# Reshaping a nanobody against a Thermococcus HEPN domain

How can a binder cover greasy side chains while satisfying the charges beside them? This site on a HEPN domain-containing protein from Thermococcus poses that problem, with tryptophans, acids and bases sharing a mostly helical surface. All structures and outcomes here are model predictions, untested by experiment.

Target: MEVAKYSLWDMLDSLKGAEDRNDPSSGYLYHLALSRALEVYSKFLGVEIPPASKVCHLFGDKGFRKAYMFGEFPDREFVGLFLNALERSKAENLERVITHIFKRMGGFNINGWRLRTKALDSL

Starting nanobody: QVQLVESGGGLVQAGGSLRLSCTASGRTSSTSAMAWFRQAPGKERDRVSAIHIYLDVTWYHDSVKGRFTISRDNAKNTVYLQMNSLKPEDTAVYYCAAAGRVKAYTADDYDYWGQGTQVTVSS

Here is the predicted structure of the unmutated complex.
Amino acid sequence: MEVAKYSLWDMLDSLKGAEDRNDPSSGYLYHLALSRALEVYSKFLGVEIPPASKVCHLFGDKGFRKAYMFGEFPDREFVGLFLNALERSKAENLERVITHIFKRMGGFNINGWRLRTKALDSL
Amino acid sequence: QVQLVESGGGLVQAGGSLRLSCTASGRTSSTSAMAWFRQAPGKERDRVSAIHIYLDVTWYHDSVKGRFTISRDNAKNTVYLQMNSLKPEDTAVYYCAAAGRVKAYTADDYDYWGQGTQVTVSS
């Protein structure tokens, strides 16, 4: 669980750097990280990962969700943040998704990598 | 672009208290972290405390733990540093800084800086 959080944090940091440089890879990194966030959070919640081709309909359309026999995602605030991040591919929107799921997953130590580096340096 | 304006510095007796404020304006949604740094004469800028804007997770340098408290008012885009039990060694220029990147640990990681406010602690 902590490894998945650090991986998402690293992806978000890389994305923010790429976005600042107007790097063509930023759109690719954005959607990779957003997809990974959905996967990680779905596994944490113990729910089926919504398929990419149907996620907008499963999250946004009660009738489609019912007809597809898919349960309601158990975090409505996440659904709103995720749909907004799908619509507006800016790193700040992905950050809101990632930080939301980190709070729900027991928090996050933003200085964890630095602490490990410090221990190695002192040896 | 983000502009940062500090206030609240001054001269105080040892054992006293000061409260620093930093108000951010401009494109504040692009920033992830805010921090207070301090620089004493002949020394490098050191990070004193930091807060992640969306996680509300805080960090303190060991030299200020238990004496300083960082907090944030989201509605005002303002970060505070409450400095209690001040010592002469706390004397420095205090700078507010903000980072767009989420891995922001040293001064080089911060993109936006205030002009600084002098804090002087007399014995």
């Amino acid at each position: 669980m902590e490894v998945a959080k650090y991986s998402l944090w690293d992806m978000l940091d890389s994305l923010k750097g790429a976005e600042d440089r107007n790097d063509p890879s930023s759109g690719y990194l954005y959607h990779l990280a957003l997809s990974r966030a959905l996967e990680v959070y779905s596994k944490f919640l113990g729910v089926e990962i919504p398929p990419a081709s149907k996620v907008c309909h499963l999250f946004g359309d009660k009738g489609f969700r019912k007809a597809y026999m898919f349960g309601e995602f158990p975090d409505r605030e996440f659904v709103g943040l995720f749909l907004n991040a799908l619509e507006r591919s800016k790193a700040e929107n992905l950050e809101r998704v990632i930080t939301h799921i980190f709070k729900r997953m027991g928090g996050f130590n933003i200085n964890g990598w630095r602490l490990r580096t410090k221990a190695l340096d002192s040896l | 672009q983000v502009q940062l304006v500090e206030s609240g510095g001054g001269l105080v007796q040892a054992g006293g208290s000061l409260r620093l404020s930093c108000t951010a304006s401009g494109r504040t949604s692009s920033t992830s972290a805010m921090a207070w740094f301090r620089q004493a004469p002949g020394k490098e800028r050191d990070r004193v405390s930091a807060i992640h804007i969306y996680l509300d997770v805080t960090w303190y340098h060991d030299s200020v733990k238990g004496r300083f408290t960082i907090s944030r008012d989201n509605a005002k885009n303002t970060v505070y540093l409450q400095m209690n039990s001040l010592k002469p060694e706390d004397t420095a220029v205090y700078y507010c800084a903000a980072a767009g990147r989420v891995k922001a640990y040293t001064a080089d990681d911060y993109d936006y800086w205030g002009q600084g406010t002098q804090v002087t602690v007399s014995s």

Numbering is sequential along each chain and follows no antibody scheme. Residues belong to the binder unless marked as the target's. Each mutant is made from, and compared with, the best design so far.

## S29→A, S30→G, D109→S

Q: In CDR1, S29 hydrogen-bonds to target E92, and S30 grazes target K16 and E92. D109 in CDR3 has no steady contact. What happens to binding in this mutant?

A: It likely falls sharply, and no reliable pose emerges. Losing the S29 hydroxyl may contribute, though the three swaps cannot be separated.

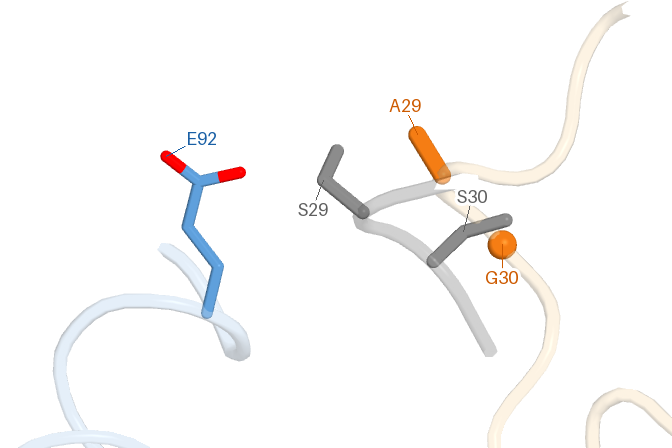
S29→A and S30→G near target E92, with old side chains gray, new ones orange and target residues blue. Here and below, any dashes link polar atoms that lie close in one sampled model; a bond that most other predictions lack is treated as absent in the text.

## S32→L, Y105→F

Q: S32 in CDR1 hydrogen-bonds to target K16 and E95, while Y105 in CDR3 rests against target R114. Is there any binding benefit from leucine and phenylalanine here?

A: None. The pair is a large predicted liability, leaving the binder's placement uncertain. Leucine cannot bridge two charged groups as a hydroxyl can, which makes it the likelier cause.

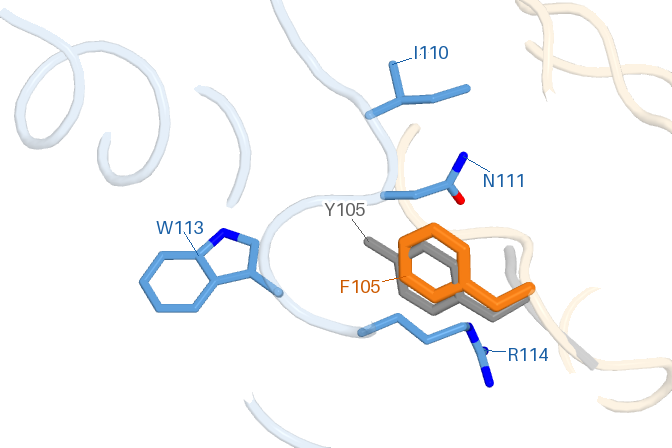
Y105→F overlaid on the earlier pose, beside target I110, W113 and R114.

## Y54→F, V102→P, Y105→N

Q: Y54 in CDR2 lies across target E95, R96 and T99, its backbone bonding to target K103. V102 in CDR3 contacts target W9, L12, D13 and K16, and Y105 meets target R114. Is this mutant worse at binding?

A: Yes, it is predicted to be far worse, with no trustworthy pose. Removing the ring at 105 may cost packing, but no single swap can be blamed.

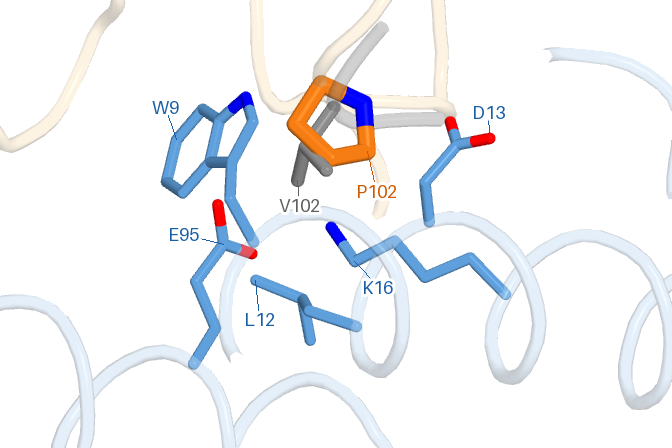
V102→P among target W9, L12, D13 and K16.

## Y54→V, Y105→K

Q: These tyrosines cover target E95, R96 and T99, and target R114, respectively. Would valine and lysine compromise the binder's hold?

A: Yes, the predicted loss is severe, and the complex is unresolved. Valine probably covers too little of the helix, while lysine may be repelled by target R114.

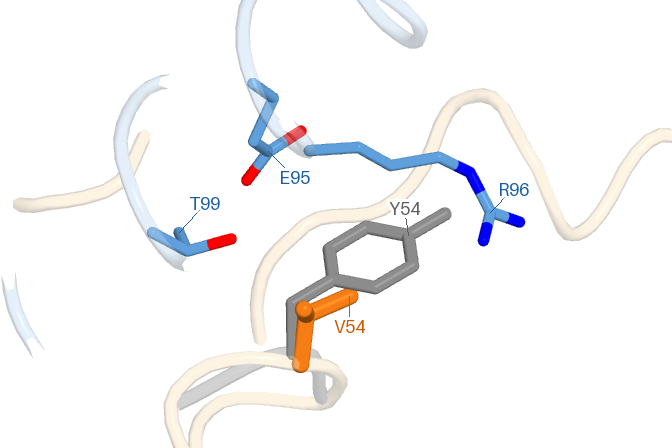
Y54→V overlaid on the earlier pose, beside target E95, R96 and T99.

## G100→F, Y105→W

Q: In CDR3, the G100 backbone hydrogen-bonds to target K16, and Y105 leans on target R114. Phenylalanine and tryptophan: good idea or bad idea for binding?

A: Neither, really. Predicted binding holds about steady, so the starting design stays. F100 keeps the backbone bond and touches target K16 and D20, while W105 trades target R114 for target I110 and W113. Both positions seem to have room for a large ring, yet extra contacts need not bring a gain.

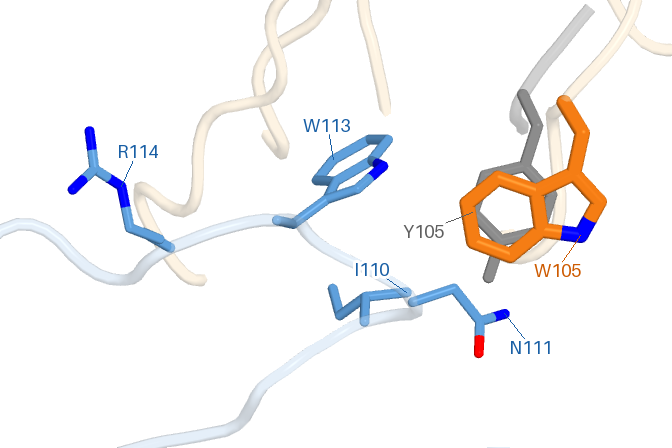
Y105→W beside target I110, W113 and R114.

## Y54→K, T106→W

Q: Y54 covers target E95, R96 and T99, and T106 in CDR3 just brushes target R114. What happens to binding with lysine and tryptophan in their places?

A: It likely drops steeply, with no dependable pose. Lysine lacks a flat face and brings positive charge near target R96, while tryptophan may crowd the interface edge.

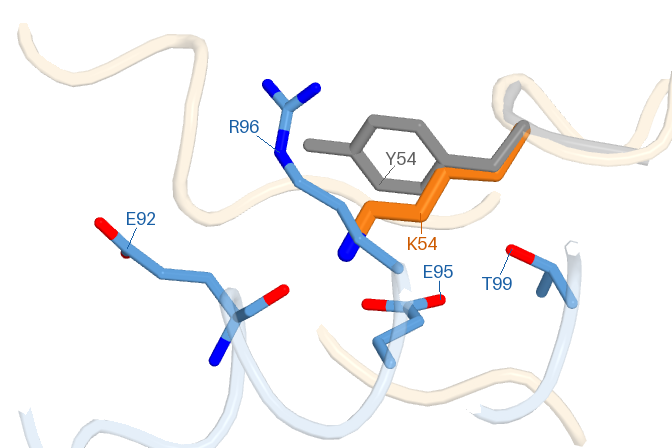
Y54→K overlaid on the earlier pose, near target E92, E95, R96 and T99.

## S30→T, S32→G, V57→A

Q: S30 skims target K16 and E92, S32 bonds to target K16 and E95, and V57 in CDR2 touches target I110. Does binding benefit from these swaps?

A: No, they are a major predicted liability, and the pose becomes uncertain. Glycine, like leucine earlier, removes the bridging hydroxyl at 32, a plausible shared cause.

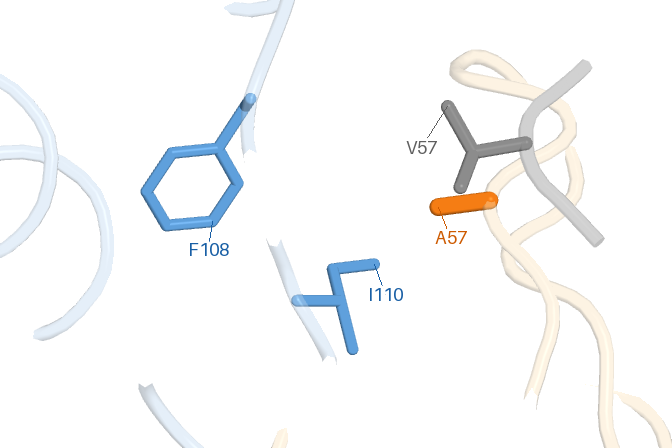
V57→A beside target F108 and I110.

## H52→Y, V57→T

Q: In CDR2, H52 sits against target W9 and hydrogen-bonds to target E95, while V57 contacts target I110. Is this mutant worse at binding than the best design so far?

A: No, it is predicted to be better, and both swaps carry forward. Y52 gives up the histidine's contacts for target I110, which T57 now only grazes. L55 also reaches target I110, and Y105 gains target W113. Broader coverage of this hydrophobic patch may outweigh the lost hydrogen bond.

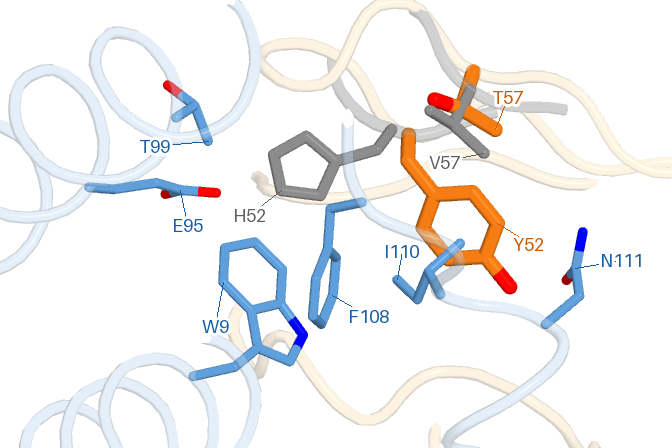
H52→Y and V57→T near target W9, E95 and I110.

## R27→I, R101→H

Q: R27 in CDR1 now has no steady contact. R101 in CDR3 forms a salt bridge with target D13, bonds to its backbone and lies along target K16 and G17. Would replacing both arginines compromise the hold?

A: Yes, the modelled hold weakens greatly. I27 makes no steady contact either, H101 retains only target K16, and V102 and K103 lose their backbone bonds to target D13. Histidine, shorter and mostly neutral, probably cannot anchor the loop to that acid.

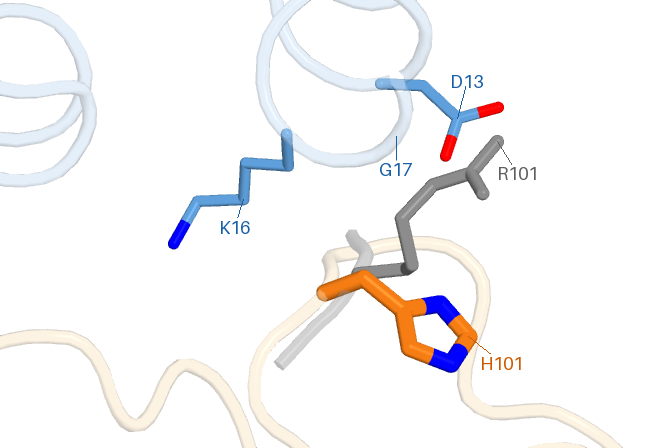
R101→H beside target D13, K16 and G17.

## Y54→W, Y105→F

Q: Y54 spans target E95, R96 and T99. Y105 now contacts target I110, W113 and R114 and hydrogen-bonds to the target I110 backbone. Tryptophan and phenylalanine: good idea or bad idea?

A: Good idea: predicted affinity rises, and both are kept. Each new ring has the same packing partners, although F105 loses the hydrogen bond and V102 loses its backbone bond to target D13. The larger indole may cover the helix better, but the contacts alone do not explain the gain.

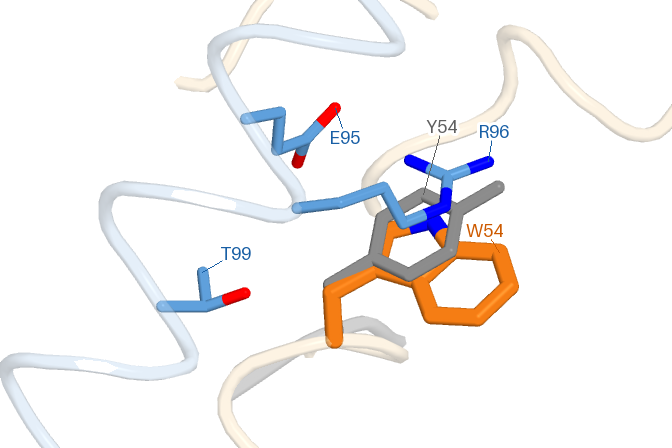
Y54→W beside target E95, R96 and T99.

## Y52→N, K103→R

Q: Y52 rests on target I110, and the binder's K103, in CDR3, rests on target W113. What happens to binding with asparagine and arginine here?

A: It likely declines a great deal, and no convincing pose remains. Small, polar asparagine may uncover the hydrophobic patch, or arginine's bulkier tip may fit poorly despite keeping the charge.

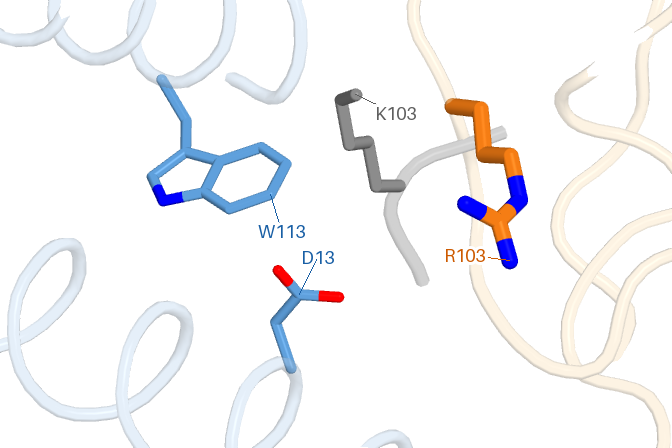
K103→R overlaid on the earlier pose, near target D13 and W113.

## S30→D, L55→M, F105→I

Q: The S30 backbone now bonds to target K16. L55 in CDR2 nestles among target W9, T99, F108 and I110, while F105 meets target I110, W113 and R114. Do these swaps offer any benefit?

A: None. Predicted binding is far poorer, without a credible pose. Methionine and isoleucine are still greasy, so shape may matter, although the new charge at 30 could also be responsible.

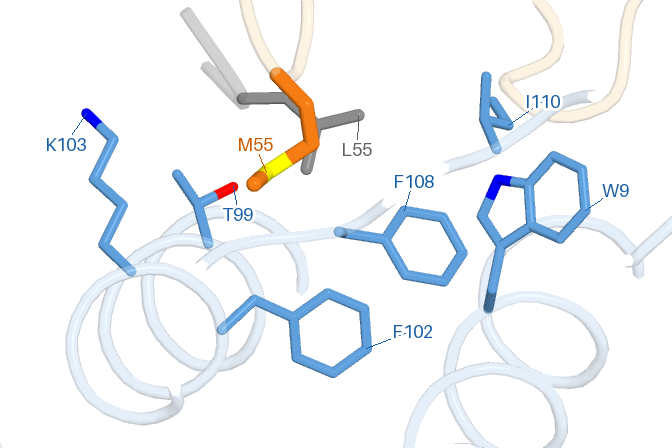
L55→M among target W9, T99, F108 and I110.

## W54→D, V102→Y

Q: W54 covers target E95, R96 and T99, and V102 fits against target W9, L12, D13 and K16. Is the mutant with aspartate and tyrosine worse at binding?

A: Yes, far worse by prediction, with its placement unresolved. Aspartate replaces a broad ring with negative charge near target E95, and tyrosine may be too large for valine's niche.

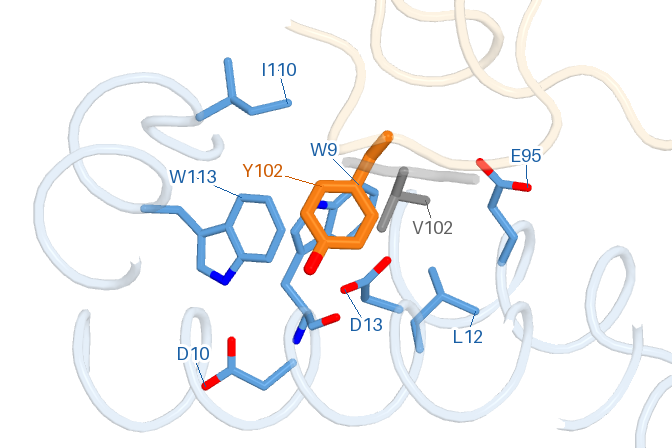
V102→Y overlaid on the earlier pose, among target W9, L12, D13 and W113.

## T31→V, W59→L, V102→P

Q: T31 in CDR1 has no steady contact, W59 in CDR2 brushes target N111, and V102 touches target W9, L12, D13 and K16. Would these swaps compromise the hold?

A: Unlikely. The hold is predicted to tighten, and all three carry forward. V31 grazes target E95, L59 reaches target I110, and P102 exchanges target K16 for target W113. Y52 gains target W9 and L55 gains target F102.

This added hydrophobic contact may outweigh the losses: W54's backbone bond and D56's packing with target K103, and R101's contact with target G17. Proline also appears in the much poorer mutant with Y54→F and Y105→N, so its companions or background evidently matter.

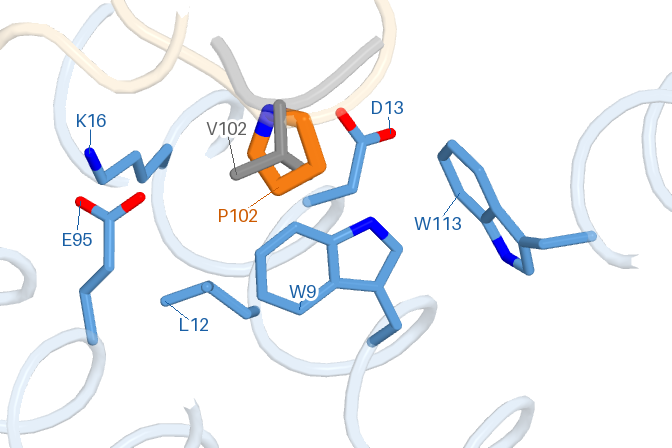
V102→P among target W9, L12, D13, K16 and W113.

## S32→D, G100→E

Q: S32 hydrogen-bonds to target K16 and E95, and the G100 backbone bonds to target K16. Two acids here: good idea or bad idea?

A: Bad idea: predicted binding drops sharply. D32 forms a salt bridge with target K16 but sits close to negative target E95, and E100 loses the backbone bond. S29 and S30 lose backbone bonds too, and Y52 leaves target W9, although the binder's K103 gains a salt bridge with target D121. Repulsion and lost hydrogen bonds probably outweigh the new ion pairs.

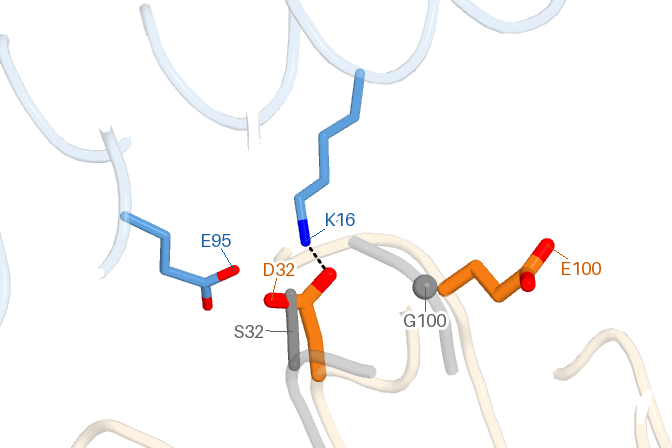
S32→D and G100→E beside target K16 and E95.

## Y52→L, L55→G

Q: Y52 and L55 both contact target W9 and I110, and L55 also meets target T99, F102 and F108. What happens to binding when both shrink?

A: It likely plummets, leaving no reliable pose. Glycine probably opens a gap over the hydrophobic patch, and losing the ring at 52 may widen it.

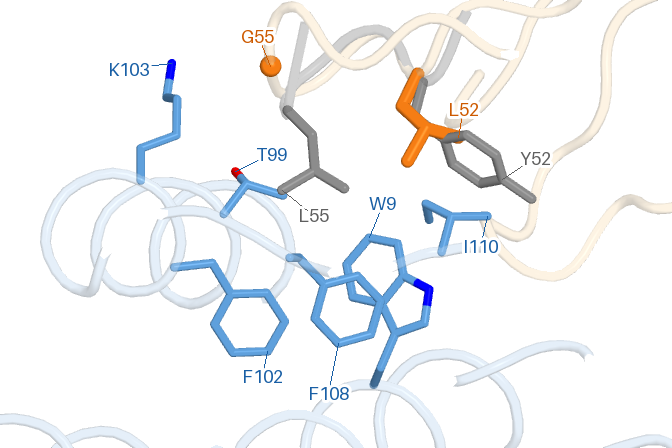
Y52→L and L55→G overlaid on the earlier pose, near target W9, F102, F108 and I110.

## What this target wants

The best design overall carries T31→V, H52→Y, Y54→W, V57→T, W59→L, V102→P and Y105→F. Its interface is confidently modelled, and it is predicted to bind far better than the start.

Final nanobody: QVQLVESGGGLVQAGGSLRLSCTASGRTSSVSAMAWFRQAPGKERDRVSAIYIWLDTTLYHDSVKGRFTISRDNAKNTVYLQMNSLKPEDTAVYYCAAAGRPKAFTADDYDYWGQGTQVTVSS

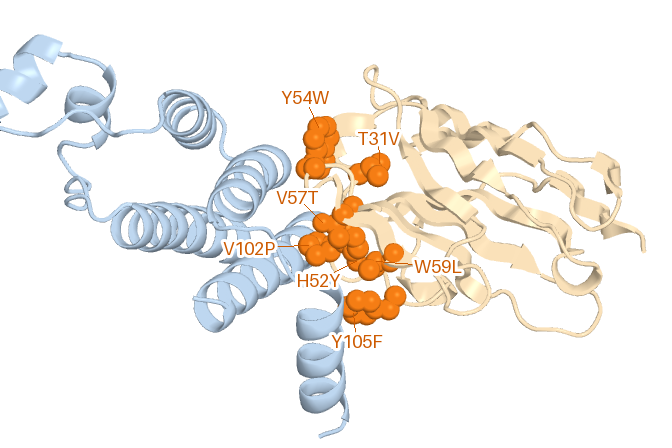
The final complex, with the target pale blue, the binder pale orange and side chains that differ from the start as orange spheres.

The predictions favor close hydrophobic coverage of target W9, I110 and W113, supplied here by Y52, L55, L59, compact P102 and an aromatic ring at 105. They also favor a broad ring at 54 across target E95, R96 and T99. Beside this core, they favor serine at 32 between target K16 and E95, arginine at 101 against target D13, and intact backbone bonds from positions 30 and 100 to target K16.

They disfavor small or charged residues at 54, nonaromatic ones at 105, bulk at 102, shrinking 52 or 55, and acids beside target E95. Because every mutant combines swaps, each of these preferences remains an inference.